Designing a minibinder against a 2Fe-2S ferredoxin

An aspartate stood out on the target, a 2Fe-2S ferredoxin from Alphaproteobacteria. It sat where the acidic face of a helix met a patch of leucines, placing negative charge directly beside hydrophobic surface.

Target sequence: MLRKIKVTFIINDEEERTVEAPIGLSILEIAHSNDLDLEGACEGSLACATCHVMLEEEFYNKLKKPTEAEEDMLDLAFGLTDTSRLGCQIILTEELDGIKVRLPSATRNIKL

Starting binder, 64 residues: HHHEGETERERRLRRARRRAVLQYLLRKADDARSEAEREFIYSLIRRVMENFSGPTARAVLAAV

A model of the two together, with the target as the first chain:
């Protein structure tokens, strides 16, 4: 049985939703499984920036560095911050228990 | 796939310039007064995404 951790989504700075999710899933997959409004138009294929999320700095620093491909797509994201990542690239591990994930208030989907 | 031999300092500068160019164009697209203007700006964004070393990216860098 896969270990589950707590993930808290912060929506438009107004609502927090905490779910338990198994390690090995991406933040995008978890959001979709729980009917959260994280777009993910390219379904994790790194062809869009619509799964853009923002993290607390301490959790951001626990993640593997983004690849060049992720960085290339992040450059198109609306509302970039210093802790911005693409949610399809954040894979849950045990050390991320309690991670808070802020959803941006708007997105742009530019077909390329 | 064209960054072999790049130092970390050169990489950081490249990343910063690319982000500045794309975010500048995105803000211009957000402020576009017509769909035609917005689509033109999107075409510039696509050219930059295809070739950041090309003339479109260089022209935008000169403007930012």
């Amino acid at each position: 049985m896969l270990r589950k951790i707590k993930v808290t989504f912060i929506i438009n700075d107004e609502e927090e939703r905490t779910v338990e999710a198994p390690i090995g899933l991406s933040i995008l997959e978890i959001a979709h499984s729980n009917d959260l409004d994280l777009e993910g138009a390219c379904e994790g294929s790194l062809a869009c920036a619509t799964c853009h999320v923002m993290l607390e700095e301490e959790f951001y620093n626990k993640l593997k560095k983004p690849t060049e491909a992720e960085e290339d797509m992040l450059d198109l994201a609306f509302g970039l911050t210093d802790t911005s990542r693409l949610g399809c690239q954040i894979i849950l591990t045990e050390e991320l228990d309690g991670i808070k994930v802020r959803l941006p208030s708007a997105t742009r989907n530019i077909k390329l | 796939h064209h960054h072999e031999g790049e130092t970390e300092r050169e990489r950081r500068l490249r990343r910063a310039r690319r982000r500045a160019v794309l975010q500048y164009l995105l803000r211009k697209a957000d402020d576009a007064r017509s769909e035609a203007e917005r689509e033109f700006i999107y075409s510039l964004i696509r050219r930059v995404m295809e070739n950041f070393s090309g003339p479109t990216a260089r022209a935008v860098l000169a403007a930012v």

All structures and binding outcomes here were computed, and none was checked by experiment.

That aspartate, Asp75, formed an acidic strip with the target's Glu68, Glu71 and Asp72. The binder's first helix presented arginines to this strip and leucines to target Leu76, while its second helix reached target Leu76, Ile110 and Leu112. Each mutant was built on the best design so far.

The first mutant carried H1R, at a loop position where the binder's histidine had no steady target contact. Predicted binding was flat against the starting design. Arg1 formed a salt bridge with target Asp72, but a bridge from a presumably mobile chain end may have been worth little. The swap was not kept.

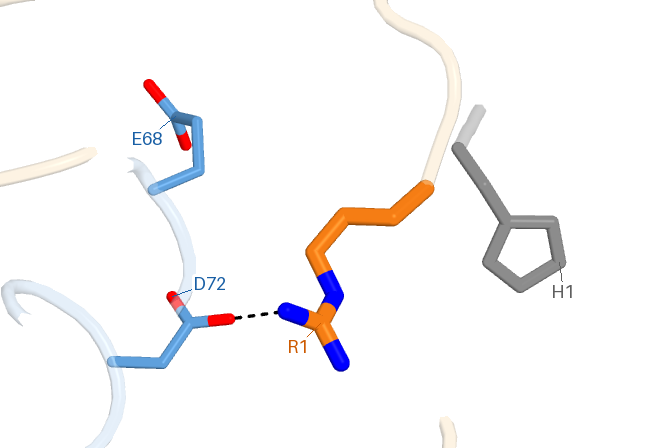
H1R near target Glu68 and Asp72, with the old side chain gray, the new one orange and target residues blue. Each close-up shows one of several predicted models, with close polar atoms joined by dashes; the text goes by what most predictions agree on, which may be fewer bonds.

Next came R18E with Y42D. Binder Arg18, in the first helix, had formed salt bridges with target Asp72 and Asp75, and Tyr42, in the second, had rested against target Ile110. This mutant was predicted to bind far worse, and could not be placed reliably on the target. Glutamate facing aspartates suggested repulsion, although the effects of the two swaps could not be separated.

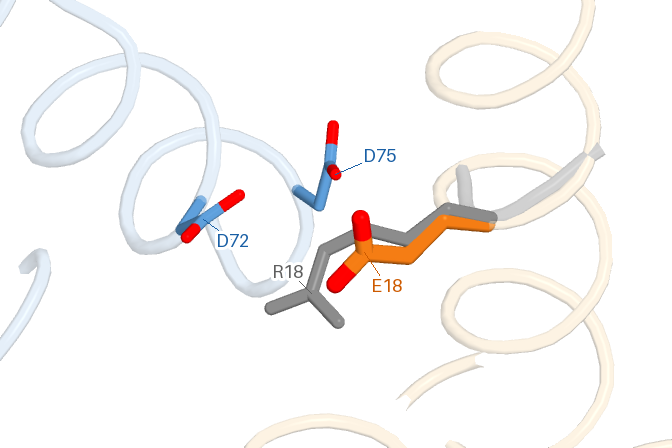
R18E laid onto the earlier design's pose, beside target Asp72 and Asp75.

R17E reversed the charge of a first-helix residue that had no lasting contact with the target. The swap appeared favorable to predicted binding and was carried forward. Glu17 made no steady contact either, though binder Arg19 now leaned against target Asp75. Easing repulsion within an arginine-rich helix may have helped, but the contacts did not establish a cause.

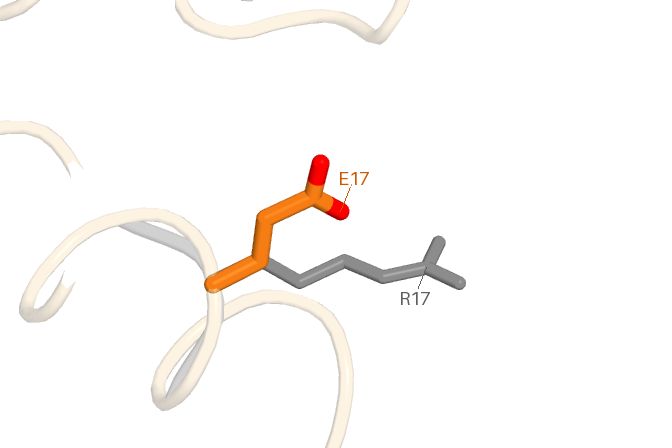
R17E, with no target residue near enough to draw.

R14M replaced a first-helix arginine that had paired with target Glu68. It made for a much worse binder in the prediction. Met14 found no steady partner, and binder Arg11 and Arg15 lost their bridges to target Glu71, while Arg19 gained one. Removing the charge seemed to disturb the neighboring pairings too.

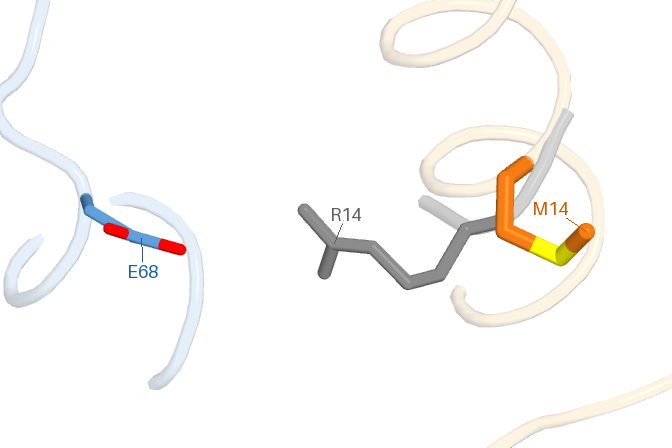
R14M beside target Glu68.

L22Q put a polar amide in the first helix, where leucine had nestled against target Asp75 and Leu76. It severely impaired modelled binding, and no dependable arrangement of the complex emerged. Glutamine was probably a poor cover for the target's hydrophobic Leu76.

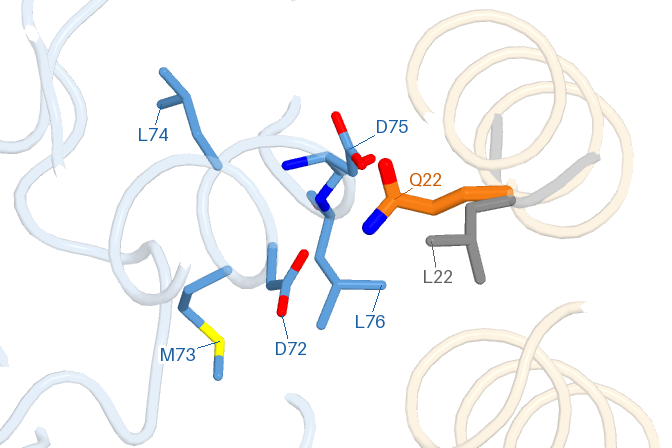
L22Q laid onto the earlier design's pose, with target residues Asp72 through Leu76.

R15K and R19F changed successive turns of the first helix. Binder Arg15 had bridged to the whole acidic strip and hydrogen-bonded to the backbone of target Glu71; Arg19 had paired with target Asp75 and touched Leu80. Predicted binding fell sharply from the best design so far, leaving the binder's placement uncertain. Lysine's smaller hydrogen-bonding group, phenylalanine's lack of charge, or both could have been responsible.

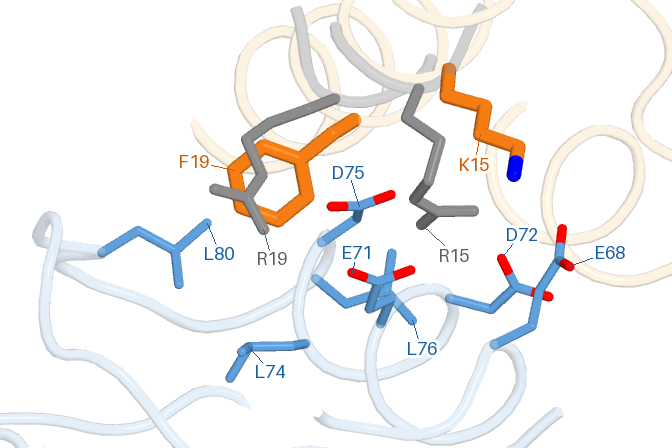
R15K and R19F on the earlier design's pose, with target residues including Glu68, Glu71, Asp72, Asp75 and Leu80.

R19K alone preserved the positive charge where arginine had met target Asp75 and Leu80. This mutant was expected to bind far worse, and it yielded no trustworthy pose. Charge was apparently insufficient here, perhaps because arginine's flat guanidinium group could both pack and donate hydrogen bonds in ways lysine could not.

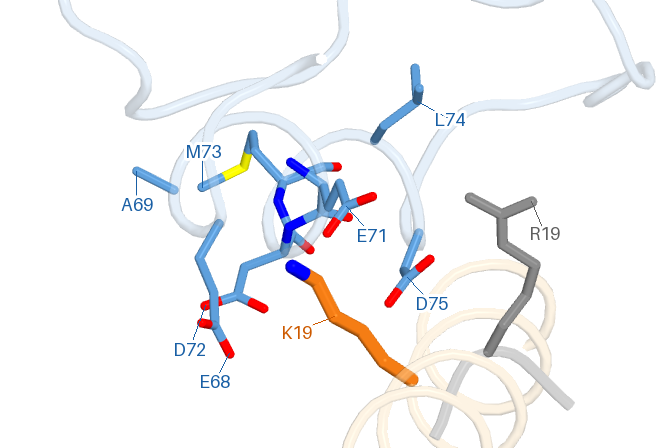
R19K on the earlier design's pose, with target residues including Glu71, Asp72 and Asp75.

R15H with R19W put aromatic rings in place of the arginines that had engaged the target's acidic strip and Leu80. The pair appeared strongly unfavorable to computed binding, with no clear docking position. Tryptophan and a mostly neutral histidine probably could not replace the salt bridges, though neither swap was tested alone.

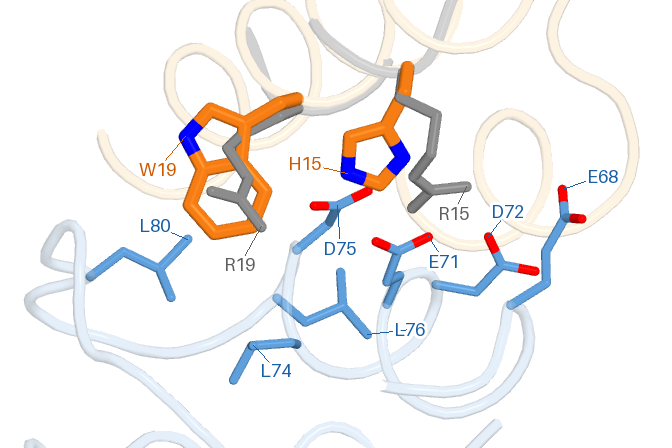
R15H and R19W on the earlier design's pose, with target residues including Glu71, Asp75 and Leu80.

H3D and Q23R came together. The binder's loop residue His3 had only grazed target Glu68, whereas Gln23, in the first helix, had hydrogen-bonded to the backbone of target Asp75 and Ala77 and touched Leu80. The swaps made for an essentially unchanged binder in the prediction and were not kept. Neither new residue held a steady contact, and some contacts with target Glu71 disappeared. Binder Ile45, however, gained packing against target Leu76 and Ile110, which may have compensated.

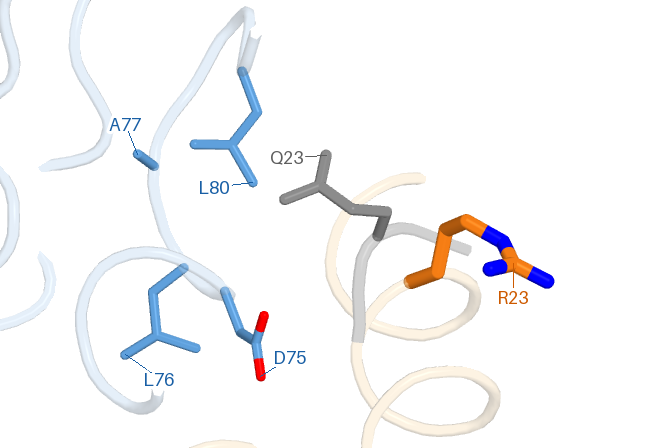
Q23R near target Asp75, Leu76, Ala77 and Leu80.

Y42I replaced the second-helix tyrosine lying against target Ile110, and G54S replaced a third-helix glycine with no steady target contact. Together they improved predicted binding, and both joined R17E in the best design so far. Neither new residue touched the target consistently, so the contacts did not explain the gain. An effect on the binder's own fold was one possibility.

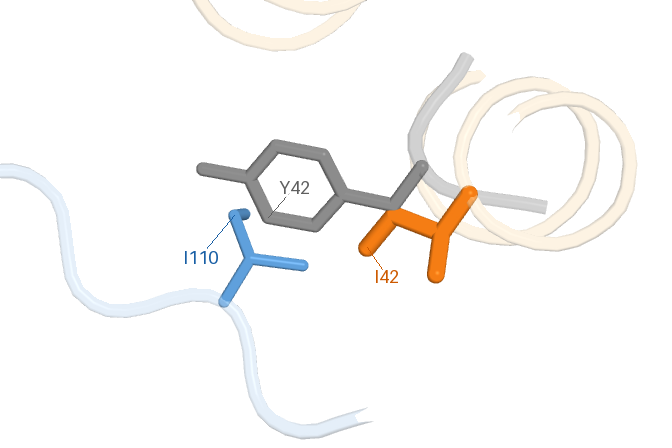
Y42I beside target Ile110.

R19Q substituted a neutral amide for the binder arginine that had paired with target Asp75 and lain against Leu80. Modelled binding went down steeply. Gln19 still touched both residues, but a hydrogen bond replaced the salt bridge. Binder Arg11 and Arg15 also lost their bridges to target Glu68, and Arg18 its hydrogen bond to the backbone of target Asp72. Taken with R19K, this suggested that the position needed arginine's charge and shape together.

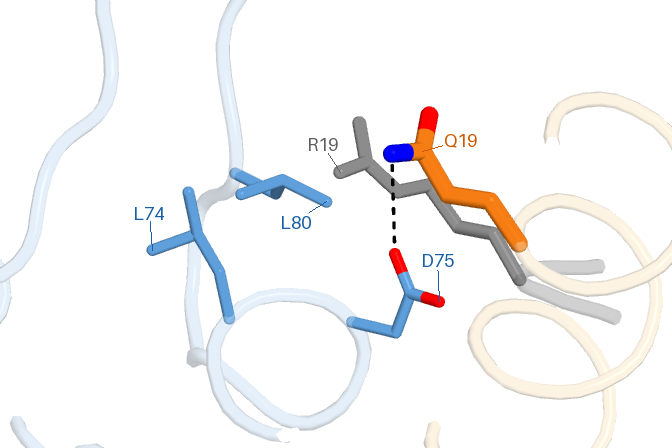
R19Q near target Leu74, Asp75 and Leu80.

Q23F was paired with R38Y. Binder Gln23 had bonded to the backbone of target Asp75 and Ala77, and Arg38, in the second helix, had just brushed target Ile110. The mutant was predicted to bind much worse. Phe23 lay against target Asp75 and Leu80, Tyr38 had no steady partner, and some contacts with target Glu71 were lost. The ring's packing may have failed to repay the lost hydrogen bonds, without the Ile45 contacts that accompanied Q23R, but R38Y could also have contributed.

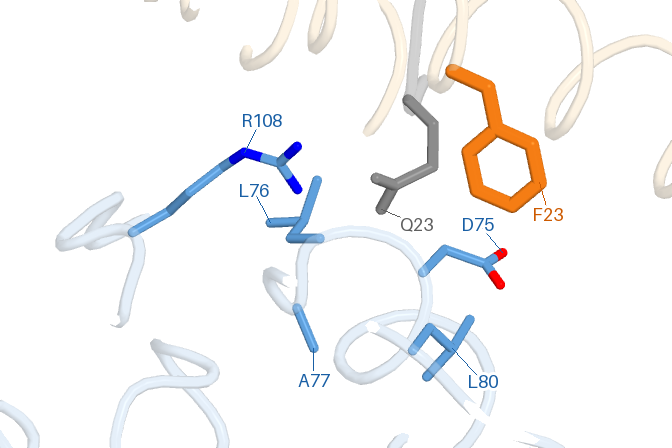
Q23F near target Asp75, Leu76, Ala77, Leu80 and Arg108.

Q23L removed the same backbone-binding amide, while L26F enlarged a first-helix leucine seated among target Leu76, Arg108 and Ile110. The combination seemed highly unfavorable to predicted binding, and gave no reliable complex. Lost hydrogen bonds and crowding by the ring were both plausible causes.

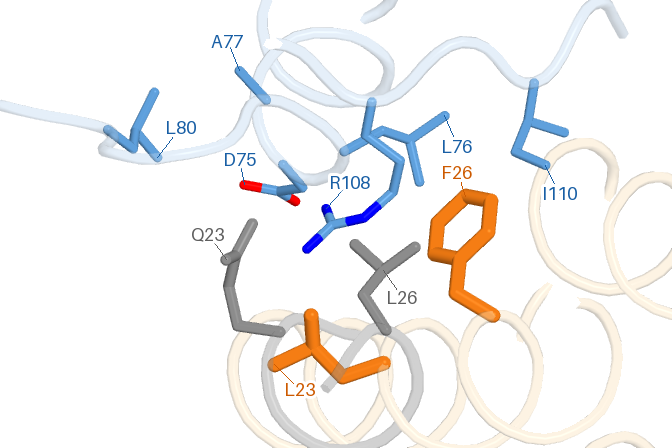
L26F and Q23L with target Asp75, Leu76, Ala77, Leu80, Arg108 and Ile110.

L22H introduced an imidazole ring where the binder's leucine had covered target Leu76. It made for a far poorer binder in the calculation, with no settled position on the target. As with glutamine, a more polar side chain seemed ill suited to this hydrophobic contact.

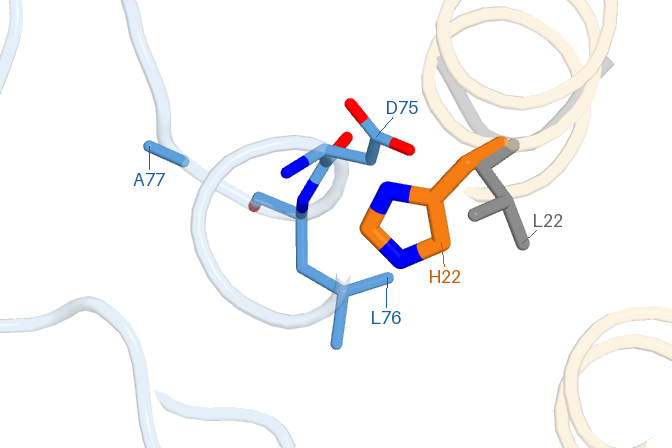
L22H on the earlier design's pose, near target Asp75, Leu76 and Ala77.

D30E lengthened the first-helix acid that had paired with target Arg108, and T56V changed a third-helix residue without a steady target contact. The swaps improved computed binding and were both kept. Glu30 retained the salt bridge, while Val56 remained unengaged. Extra reach may have eased the bridge's geometry, or valine may have suited the fold; the contacts did not distinguish these explanations.

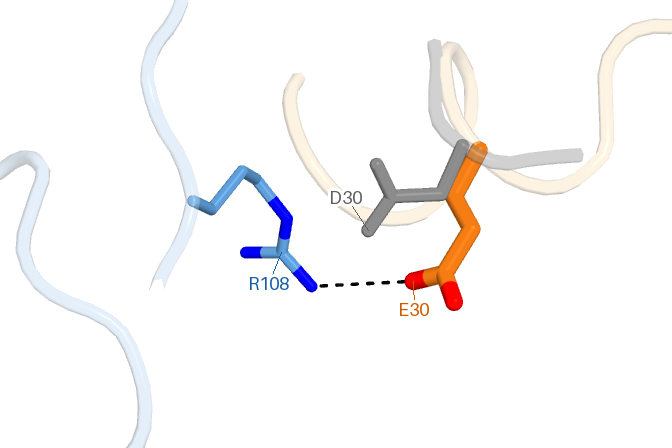
D30E beside target Arg108.

R18V removed the binder arginine bridging target Asp72 and Asp75, and M49K put a charge where a second-helix methionine had touched target Leu76. Predicted binding dropped far below the best design so far, and the binder could not be positioned with confidence. Losing the bridges, placing lysine against a hydrophobic surface, or both could have accounted for this.

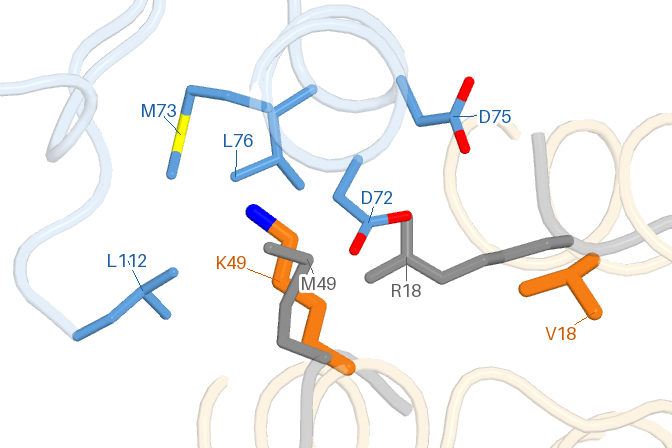
M49K and R18V on the earlier design's pose, with target Asp72, Met73, Asp75, Leu76 and Leu112.

The best design overall carried R17E, D30E, Y42I, G54S and T56V, and was predicted to bind far better than the start. In its confidently modelled interface, binder Ile42 did rest against target Ile110, and Ile45 against target Leu112.

Final sequence: HHHEGETERERRLRRAERRAVLQYLLRKAEDARSEAEREFIISLIRRVMENFSSPVARAVLAAV

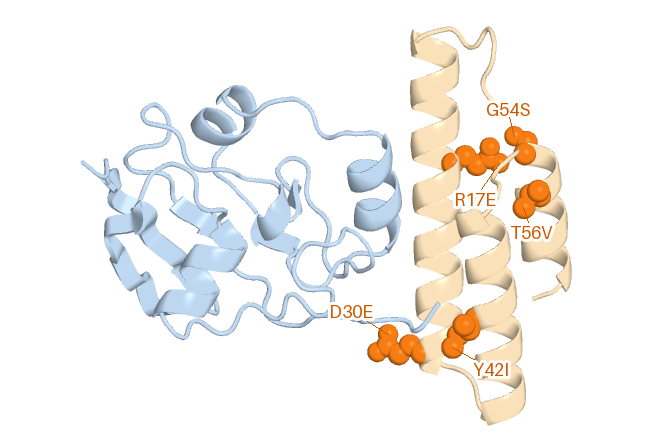
The whole final complex, with the target pale blue, the binder pale orange and side chains that differ from the start as orange spheres.

The predictions favored a binder helix that met the target's acidic strip with arginines at positions 11, 15, 18 and 19. The evidence was clearest for Arg19, beside target Asp75, where neither lysine nor glutamine sufficed. Arg15 and Arg18 were changed only in double mutants, and Arg11 never. Arg14 also seemed worth keeping, although it held no steady contact in the final complex.

Further along, the favored binder covered target Leu76 with the nonpolar Leu22, Leu26 and Met49, offered Gln23 to the target backbone, and paired Glu30 with target Arg108. The predictions argued against neutralizing or reversing the interface arginines, against polar residues at position 22 and, less directly, against hydrophobic residues at position 23. The predicted gains came from mutants that left this core intact and changed residues at its edge or away from the target.